Mutating a nanobody against Plethodontid modulating factor

The target is Plethodontid modulating factor, from Sordariales.

Target sequence: MAKFLALLLTTAAALGLVQAQCPANAVLCGTTIVDTLQCAPEGSLVFITPAGNDPRNCAFHTNEDGLPQGRGAFCCAEGRCFQNGLQASCD

Starting nanobody, numbered sequentially along the chain: EVQLVESGGGLVQPGGSLRLSCAASGRDVSFDYFGWFRQAPGQEREFVALIKSDGSKTDYSDSAKGRFTISRDNAKNTVYLQMNSLKPEDTGVYFCAAKNDTADDSDYWGQGTQVTVSS

Folding the sequences together gives this model.
Amino acid sequence: MAKFLALLLTTAAALGLVQAQCPANAVLCGTTIVDTLQCAPEGSLVFITPAGNDPRNCAFHTNEDGLPQGRGAFCCAEGRCFQNGLQASCD
Amino acid sequence: EVQLVESGGGLVQPGGSLRLSCAASGRDVSFDYFGWFRQAPGQEREFVALIKSDGSKTDYSDSAKGRFTISRDNAKNTVYLQMNSLKPEDTGVYFCAAKNDTADDSDYWGQGTQVTVSS
């Protein structure tokens, strides 16, 4: 039972909806990261978001491992971050 | 000067529990968010959990959901991370972070507390 339970936990983790990494070397809106791709949790973006801004209205560079970065992040007006392929811009 | 001091780390067997604390002190600066991050050797710092200071929102990494609980005690200016069902993969240095959401402040980070999950 313990062996079988451990296998099930491992299998569930492997088969579960593990969050995919974001595309590497891209510029992504927070809405793209959290809602569209679901490749990072919103909480992880809070600490790299410029002060006073909602992460969903900001764009983040991803590094070569697909991790969103605070360096070079920029924020748009509410609802004004637009994703075009792997690039983002404010309206 | 604002200081964040973590405590409660240690060595624990797989399946065990630990409760981490983060005490914030210093000048009269209110924080909008507190968070926990962890870093294993050779790895980048990884998000674990976040709590909004008014208690209205929490968020967790996929690896933390269902096992870890972030909470706060504003009277003591302290944030906690209850870690249950610990696994060897949870081993690392756990950092507390605080964010003041004004444009002229940077994020604040503690020195970290070691958590080791090993037989």
């Amino acid at each position: 039972m313990a062996k079988f339970l451990a296998l099930l936990l491992t299998t569930a983790a492997a088969l579960g909806l593990v969050q995919a990494q974001c595309p590497a070397n891209a510029v992504l809106c927070g809405t793209t990261i959290v809602d569209t791709l679901q490749c990072a949790p919103e909480g992880s973006l809070v600490f790299i978001t410029p002060a006073g801004n909602d992460p969903r209205n900001c764009a983040f560079h991803t590094n070569e491992d697909g991790l969103p970065q605070g360096r070079g992040a920029f924020c748009c007006a509410e609802g004004r971050c637009f994703q075009n392929g792997l690039q983002a811009s404010c309206d | 000067e604002v200081q964040l001091v973590e405590s409660g780390g240690g060595l624990v067997q797989p399946g065990g529990s630990l409760r981490l604390s983060c005490a914030a002190s210093g000048r009269d600066v209110s924080f909008d968010y507190f968070g926990w991050f962890r870093q294993a050797p050779g790895q980048e710092r990884e998000f674990v959990a976040l709590i909004k200071s008014d208690g209205s929102k929490t968020d967790y990494s996929d690896s933390a959901k269902g096992r870890f609980t972030i909470s706060r005690d504003n009277a003591k200016n302290t944030v906690y991370l209850q870690m249950n069902s610990l696994k060897p993969e949870d081993t690392g240095v756990y950092f507390c972070a605080a964010k003041n959401d004004t444009a002229d402040d940077s994020d604040y980070w503690g020195q970290g507390t070691q958590v080791t999950v090993s037989s």

The structures and binding effects we discuss here are all predicted by computation, and none has been measured.

1. We begin with L to V at position 50, in the nanobody's CDR2. The mutation is predicted to be harmless but no help, so the starting design remains the running best. The leucine rests against G43, V46 and F47 in a helical stretch of the target. The shorter valine reaches only G43, and binder Y33 also loses its contact with target F47. Apparently some of this packing can be spared.

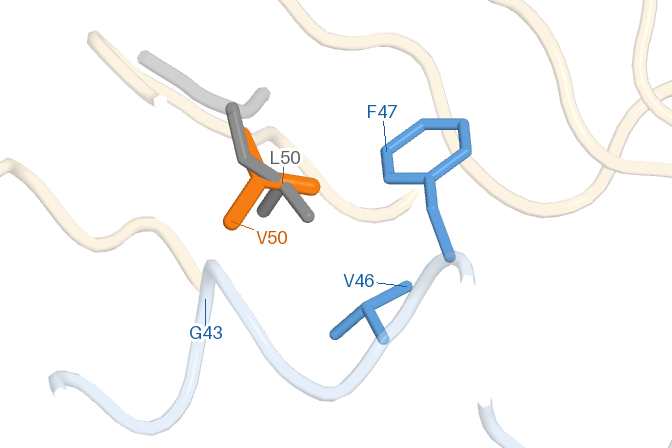
L to V at position 50 beside target G43, V46 and F47, with the old side chain gray, the new one orange and the target's residues blue. Only one of the repeated predictions is pictured each time, with dashes for its possible hydrogen bonds; the text goes by what most predictions agree on, which may be fewer bonds.

2. Next comes T to S at position 102, in CDR3. Predicted affinity is about the same, and the threonine stays. It only grazes target A51, and serine, which keeps the hydroxyl but lacks the methyl, makes no lasting contact. Binder Y33 again comes away from target F47 at no evident cost.

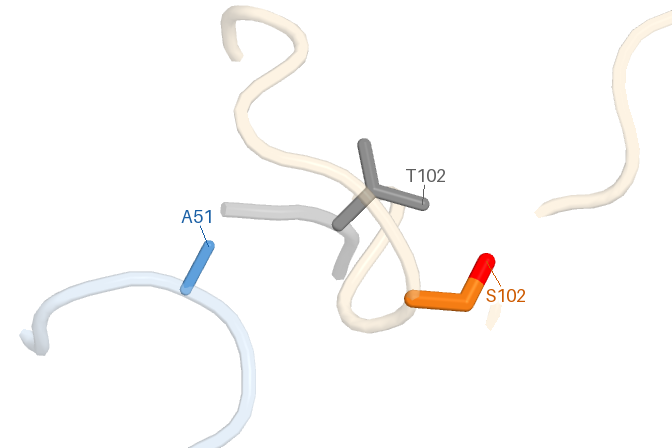
T to S at position 102, with target A51.

3. This step combines F to W at position 34 and G to K at position 35, both in CDR1, with D to E at position 101 in CDR3. The variant ranks far worse and is dropped. In the running best, binder F34 and G35 just brush target F47, while binder D101 hydrogen-bonds to the backbone of target G52. The variant cannot be placed reliably on the target. A long, charged lysine may fit badly where glycine was, but any of the mutations could contribute.

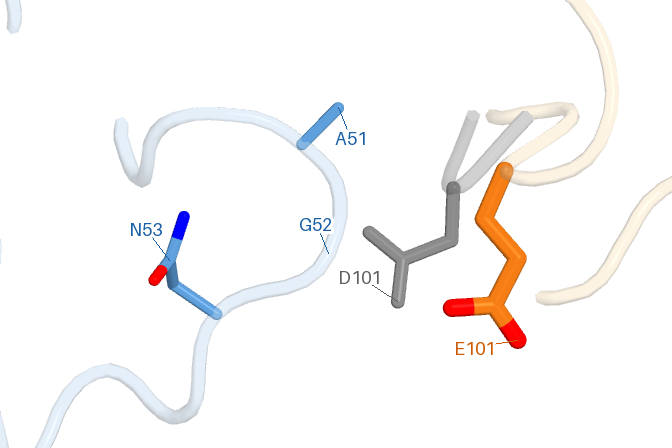
D to E at position 101, with the variant laid onto the earlier design's pose near target A51, G52 and N53.

4. Now take G to V at position 35, L to I at position 50 and, in CDR3, A to P at position 103. Together they are predicted to be very harmful, and none is kept. Beforehand, binder L50 lies against the target helix, and binder G35 and A103 lightly touch target F47 and A51, respectively. Afterwards there is no dependable pose to inspect. Branched side chains and proline both restrict the backbone, though we cannot separate their effects here.

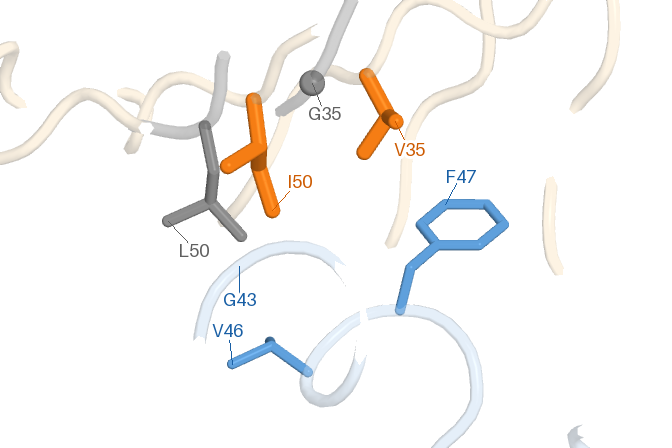
L to I at position 50 and G to V at position 35, with target G43, V46 and F47.

5. Here the only mutation is L to N at position 50. It gives a poorer predicted binder, so leucine remains. The packing against target G43, V46 and F47 gives way to an uncertain pose. Asparagine is close to leucine in size, but its amide needs hydrogen-bond partners that this greasy patch is unlikely to supply. Since valine is tolerated, nonpolar character probably matters more here than reach.

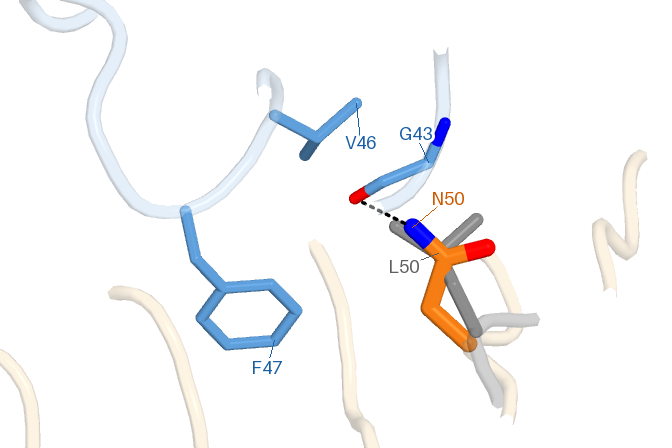
L to N at position 50, facing target G43, V46 and F47.

6. With A to V at position 103, the design ranks better and becomes the running best. Both alanine and valine make only glancing contact with target A51, so the contacts do not explain the gain. Valine might favor a useful shape of CDR3, but that is conjecture.

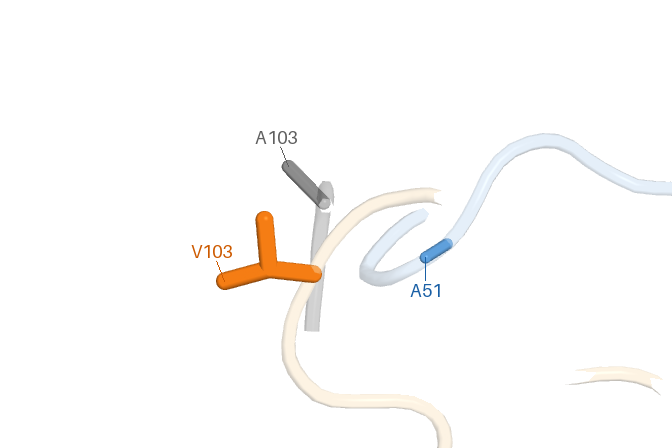
A to V at position 103, next to target A51.

7. Further along CDR3, we have D to N at position 107. Predicted affinity is higher, and the mutation is carried forward. The aspartate hardly meets target F47, whereas the asparagine hydrogen-bonds to that residue's backbone. The side chains have nearly the same shape, but an amide can donate a hydrogen bond to a backbone carbonyl and a charged carboxylate cannot. That difference is the likely source of the gain.

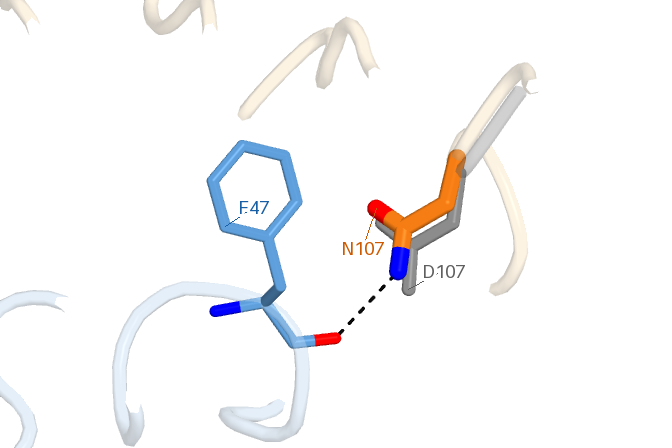
D to N at position 107, with target F47.

8. Consider Y to I at position 33 in CDR1, together with A to F at position 97 and A to M at position 98 in CDR3. This set underperforms badly in silico and is discarded. In the running best, binder Y33 leans on target V46, binder A97 sits against target F47, and binder A98 skims that same residue. No trustworthy pose emerges for the variant. Larger side chains may crowd target F47, although the loss of the tyrosine ring could matter too.

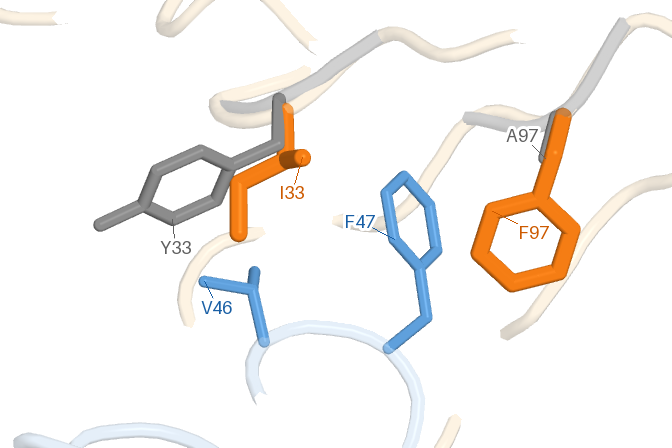
Y to I at position 33 and A to F at position 97, overlaid on the earlier design's pose with target V46 and F47.

9. The mutation S to G at position 106, in CDR3, is predicted to be helpful and joins the running best. Neither residue holds a steady contact with the target, and a hydrogen bond from binder D104 to the backbone of target A51 actually disappears. The contacts therefore leave the improvement unexplained. Perhaps glycine's backbone freedom lets the loop settle more comfortably.

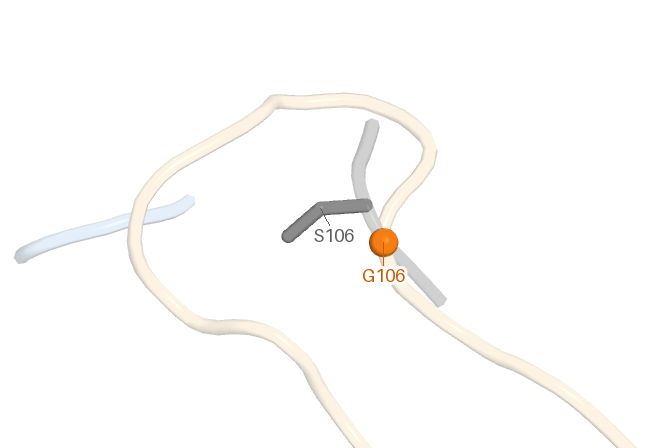
S to G at position 106, with no target residue near enough to be drawn.

10. We turn to Y to R at position 33, K to S at position 99 in CDR3, and N to T at position 107. Predicted affinity is much lower, and the running best stands. Binder K99 lies along target V46 and F47 and hydrogen-bonds to the backbone of target V46 and T49. Binder Y33 contacts target V46, and binder N107 bonds to the backbone of target F47. With all three replaced, the pose is unresolved. Serine seems too short to do lysine's job, but it is not tested alone.

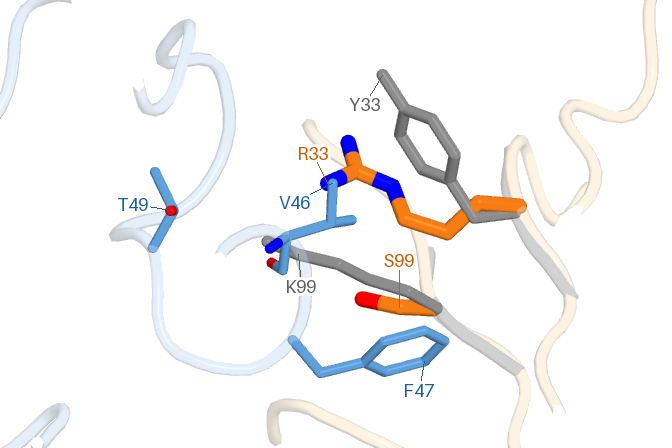
Y to R at position 33 and K to S at position 99, superimposed on the earlier design's pose with target V46, F47 and T49.

11. On its own, D to P at position 104 in CDR3 ranks far worse, so the aspartate is retained at this step. Either residue only brushes target A51. Elsewhere, binder Y33 regains contact with target F47, while binder D59 stops packing against target G43. These distant changes suggest that proline shifts how this version of the nanobody sits, although they do not clearly account for so large a loss.

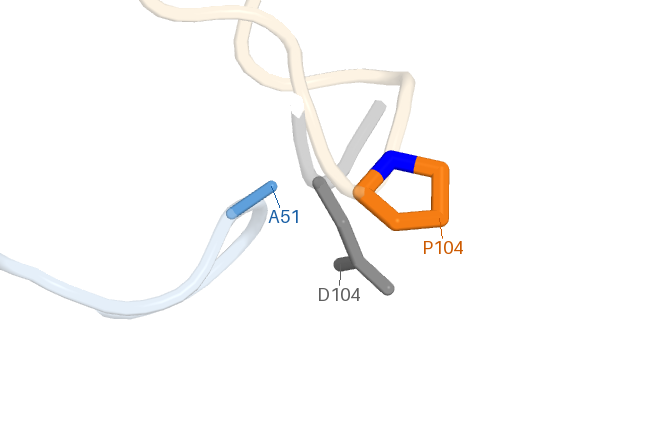
D to P at position 104, near target A51.

12. Then comes K to R at position 99. The ranking is essentially unchanged, and lysine stays. Arginine reproduces the packing against target V46 and F47 and the hydrogen bonds to the backbone of target V46 and T49. Both residues offer a long hydrocarbon stem and a positive, hydrogen-donating tip, which appears to suit nonpolar side chains bordered by accessible backbone.

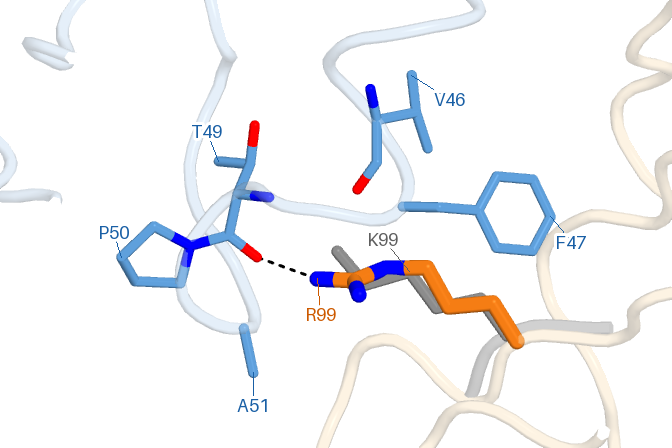
K to R at position 99, among target V46, F47, T49, P50 and A51.

13. This step brings together L to V at position 50, A to G at position 97 and D to P at position 104. The combination outperforms the running best in silico and replaces it. Binder V50 keeps target G43 and V46 but lets go of target F47, which binder G97 now scarcely reaches. Binder P104, like the aspartate, only grazes target A51. Meanwhile, binder Y33 and framework W109 close in on target F47, and binder E44 gains a hydrogen bond to target N63. The smaller side chains may make room for this arrangement, but no single mutation can take the credit. Notice how much context matters: the valine is neutral alone in step 1, and the proline is predicted to be very harmful alone in step 11.

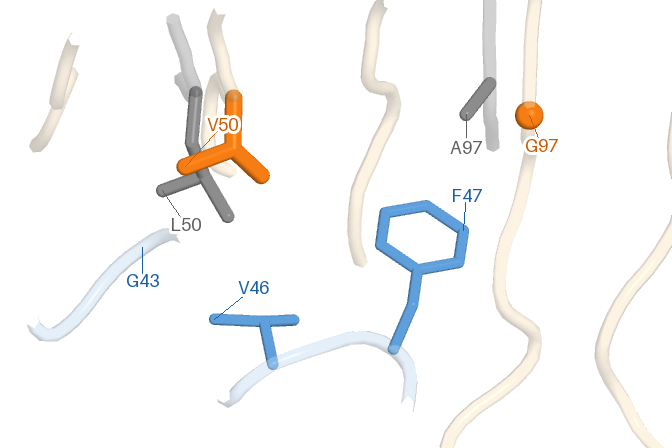
L to V at position 50 and A to G at position 97, with target G43, V46 and F47.

14. Next we have Y to L at position 33, V to M at position 50 and K to T at position 99. The result is a far poorer predicted binder, and it is set aside. In the running best all three residues press on target V46, with binder Y33 and K99 also covering target F47. The variant has no reliable placement. Threonine probably cannot reach the target backbone as lysine does, but the other mutations may share the blame.

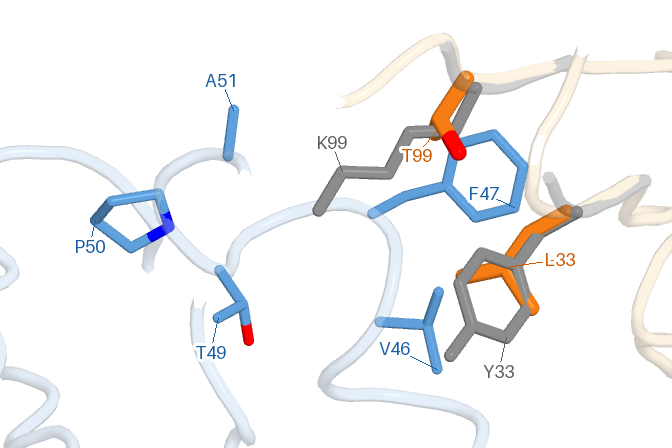
K to T at position 99 and Y to L at position 33, laid onto the earlier design's pose with target V46, F47, T49, P50 and A51.

15. With G to L at position 97, predicted affinity is lower, and glycine is kept. Leucine makes fuller contact with target F47 than glycine does, and binder V50 now meets that residue too. However, binder W109 loses its hold on target F47, and the hydrogen bond between binder E44 and target N63 is gone. Added bulk here seems to buy local packing at the expense of more useful framework contacts.

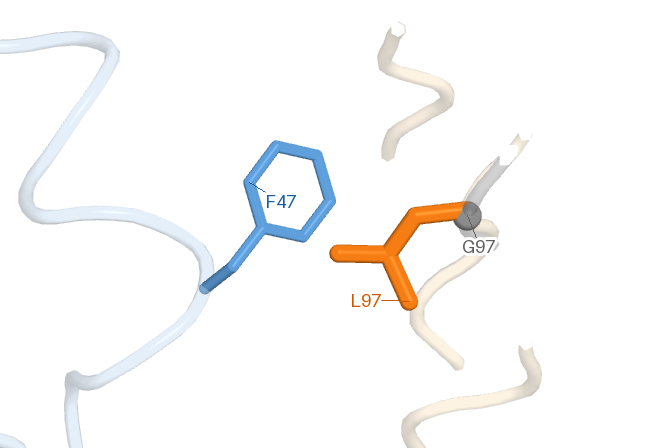
G to L at position 97, beside target F47.

16. Back in CDR1, G to P at position 35 is predicted to be very harmful, and the running best is unchanged. Proline sits against target F47, which glycine only skims, but binder Y33 loses its contact with that residue. Proline may displace the target's ring or distort the binder's backbone. Lysine and valine here also belong to variants that rank far worse, which fits a need for glycine, though neither is tested alone.

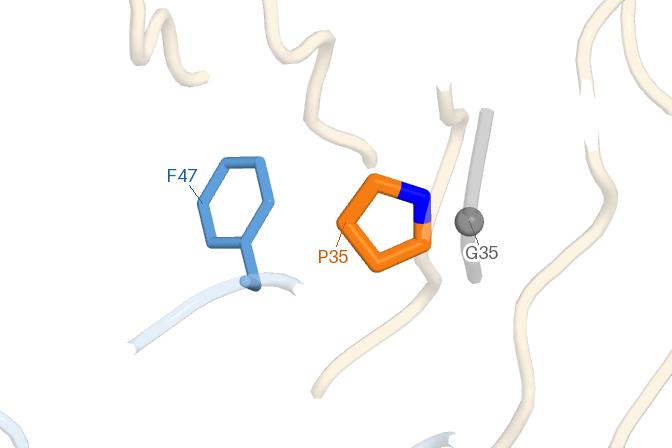
G to P at position 35, with target F47.

The best design overall comes from step 13. It carries V50, G97, V103, P104, G106 and N107, ranks far better than the start, and has a confidently predicted interface.

Final sequence: EVQLVESGGGLVQPGGSLRLSCAASGRDVSFDYFGWFRQAPGQEREFVAVIKSDGSKTDYSDSAKGRFTISRDNAKNTVYLQMNSLKPEDTGVYFCGAKNDTVPDGNYWGQGTQVTVSS

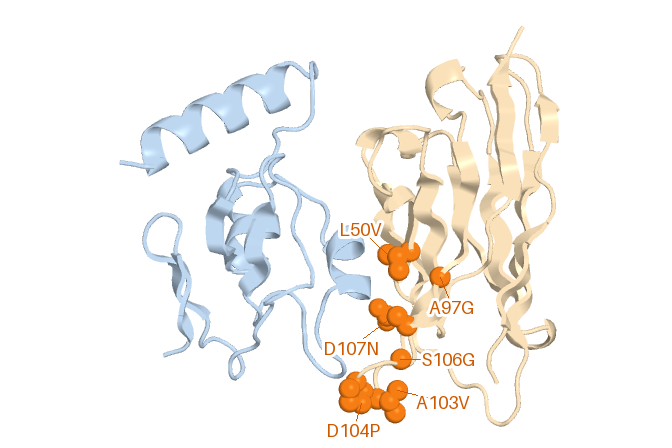
The whole final complex, with the target pale blue, the binder pale orange and the side chains that differ from the start as orange spheres.

So what does this target want from a binder? The predictions favor a snug, largely nonpolar seat for its helical residues, especially V46 and F47. The binder's aromatic Y33, F37 and W109 surround target F47, and the binder's own F47 lies against target P41, G43 and S44. Binder position 50 suits a nonpolar residue such as valine or leucine, while glycine at positions 35 and 97 appears to leave room for the target's ring.

Around that core, the favored design hydrogen-bonds to the target's backbone, using lysine at position 99, where arginine serves about as well, asparagine at position 107, and D59 and D101. Binder K57 forms a salt bridge with target E42, and binder E44 bonds to target N63. Neither is tested by mutation, and they sit near like charges, target R56 and D65 respectively. The predictions also favor binder V103 and G106, although these make little or no contact.

They disfavor a polar amide at binder position 50, bulk at position 97 and proline at position 35, as well as every tested combination that replaces binder Y33. Proline at position 104 is favored only in company with V50 and G97, so those mutations are best carried together.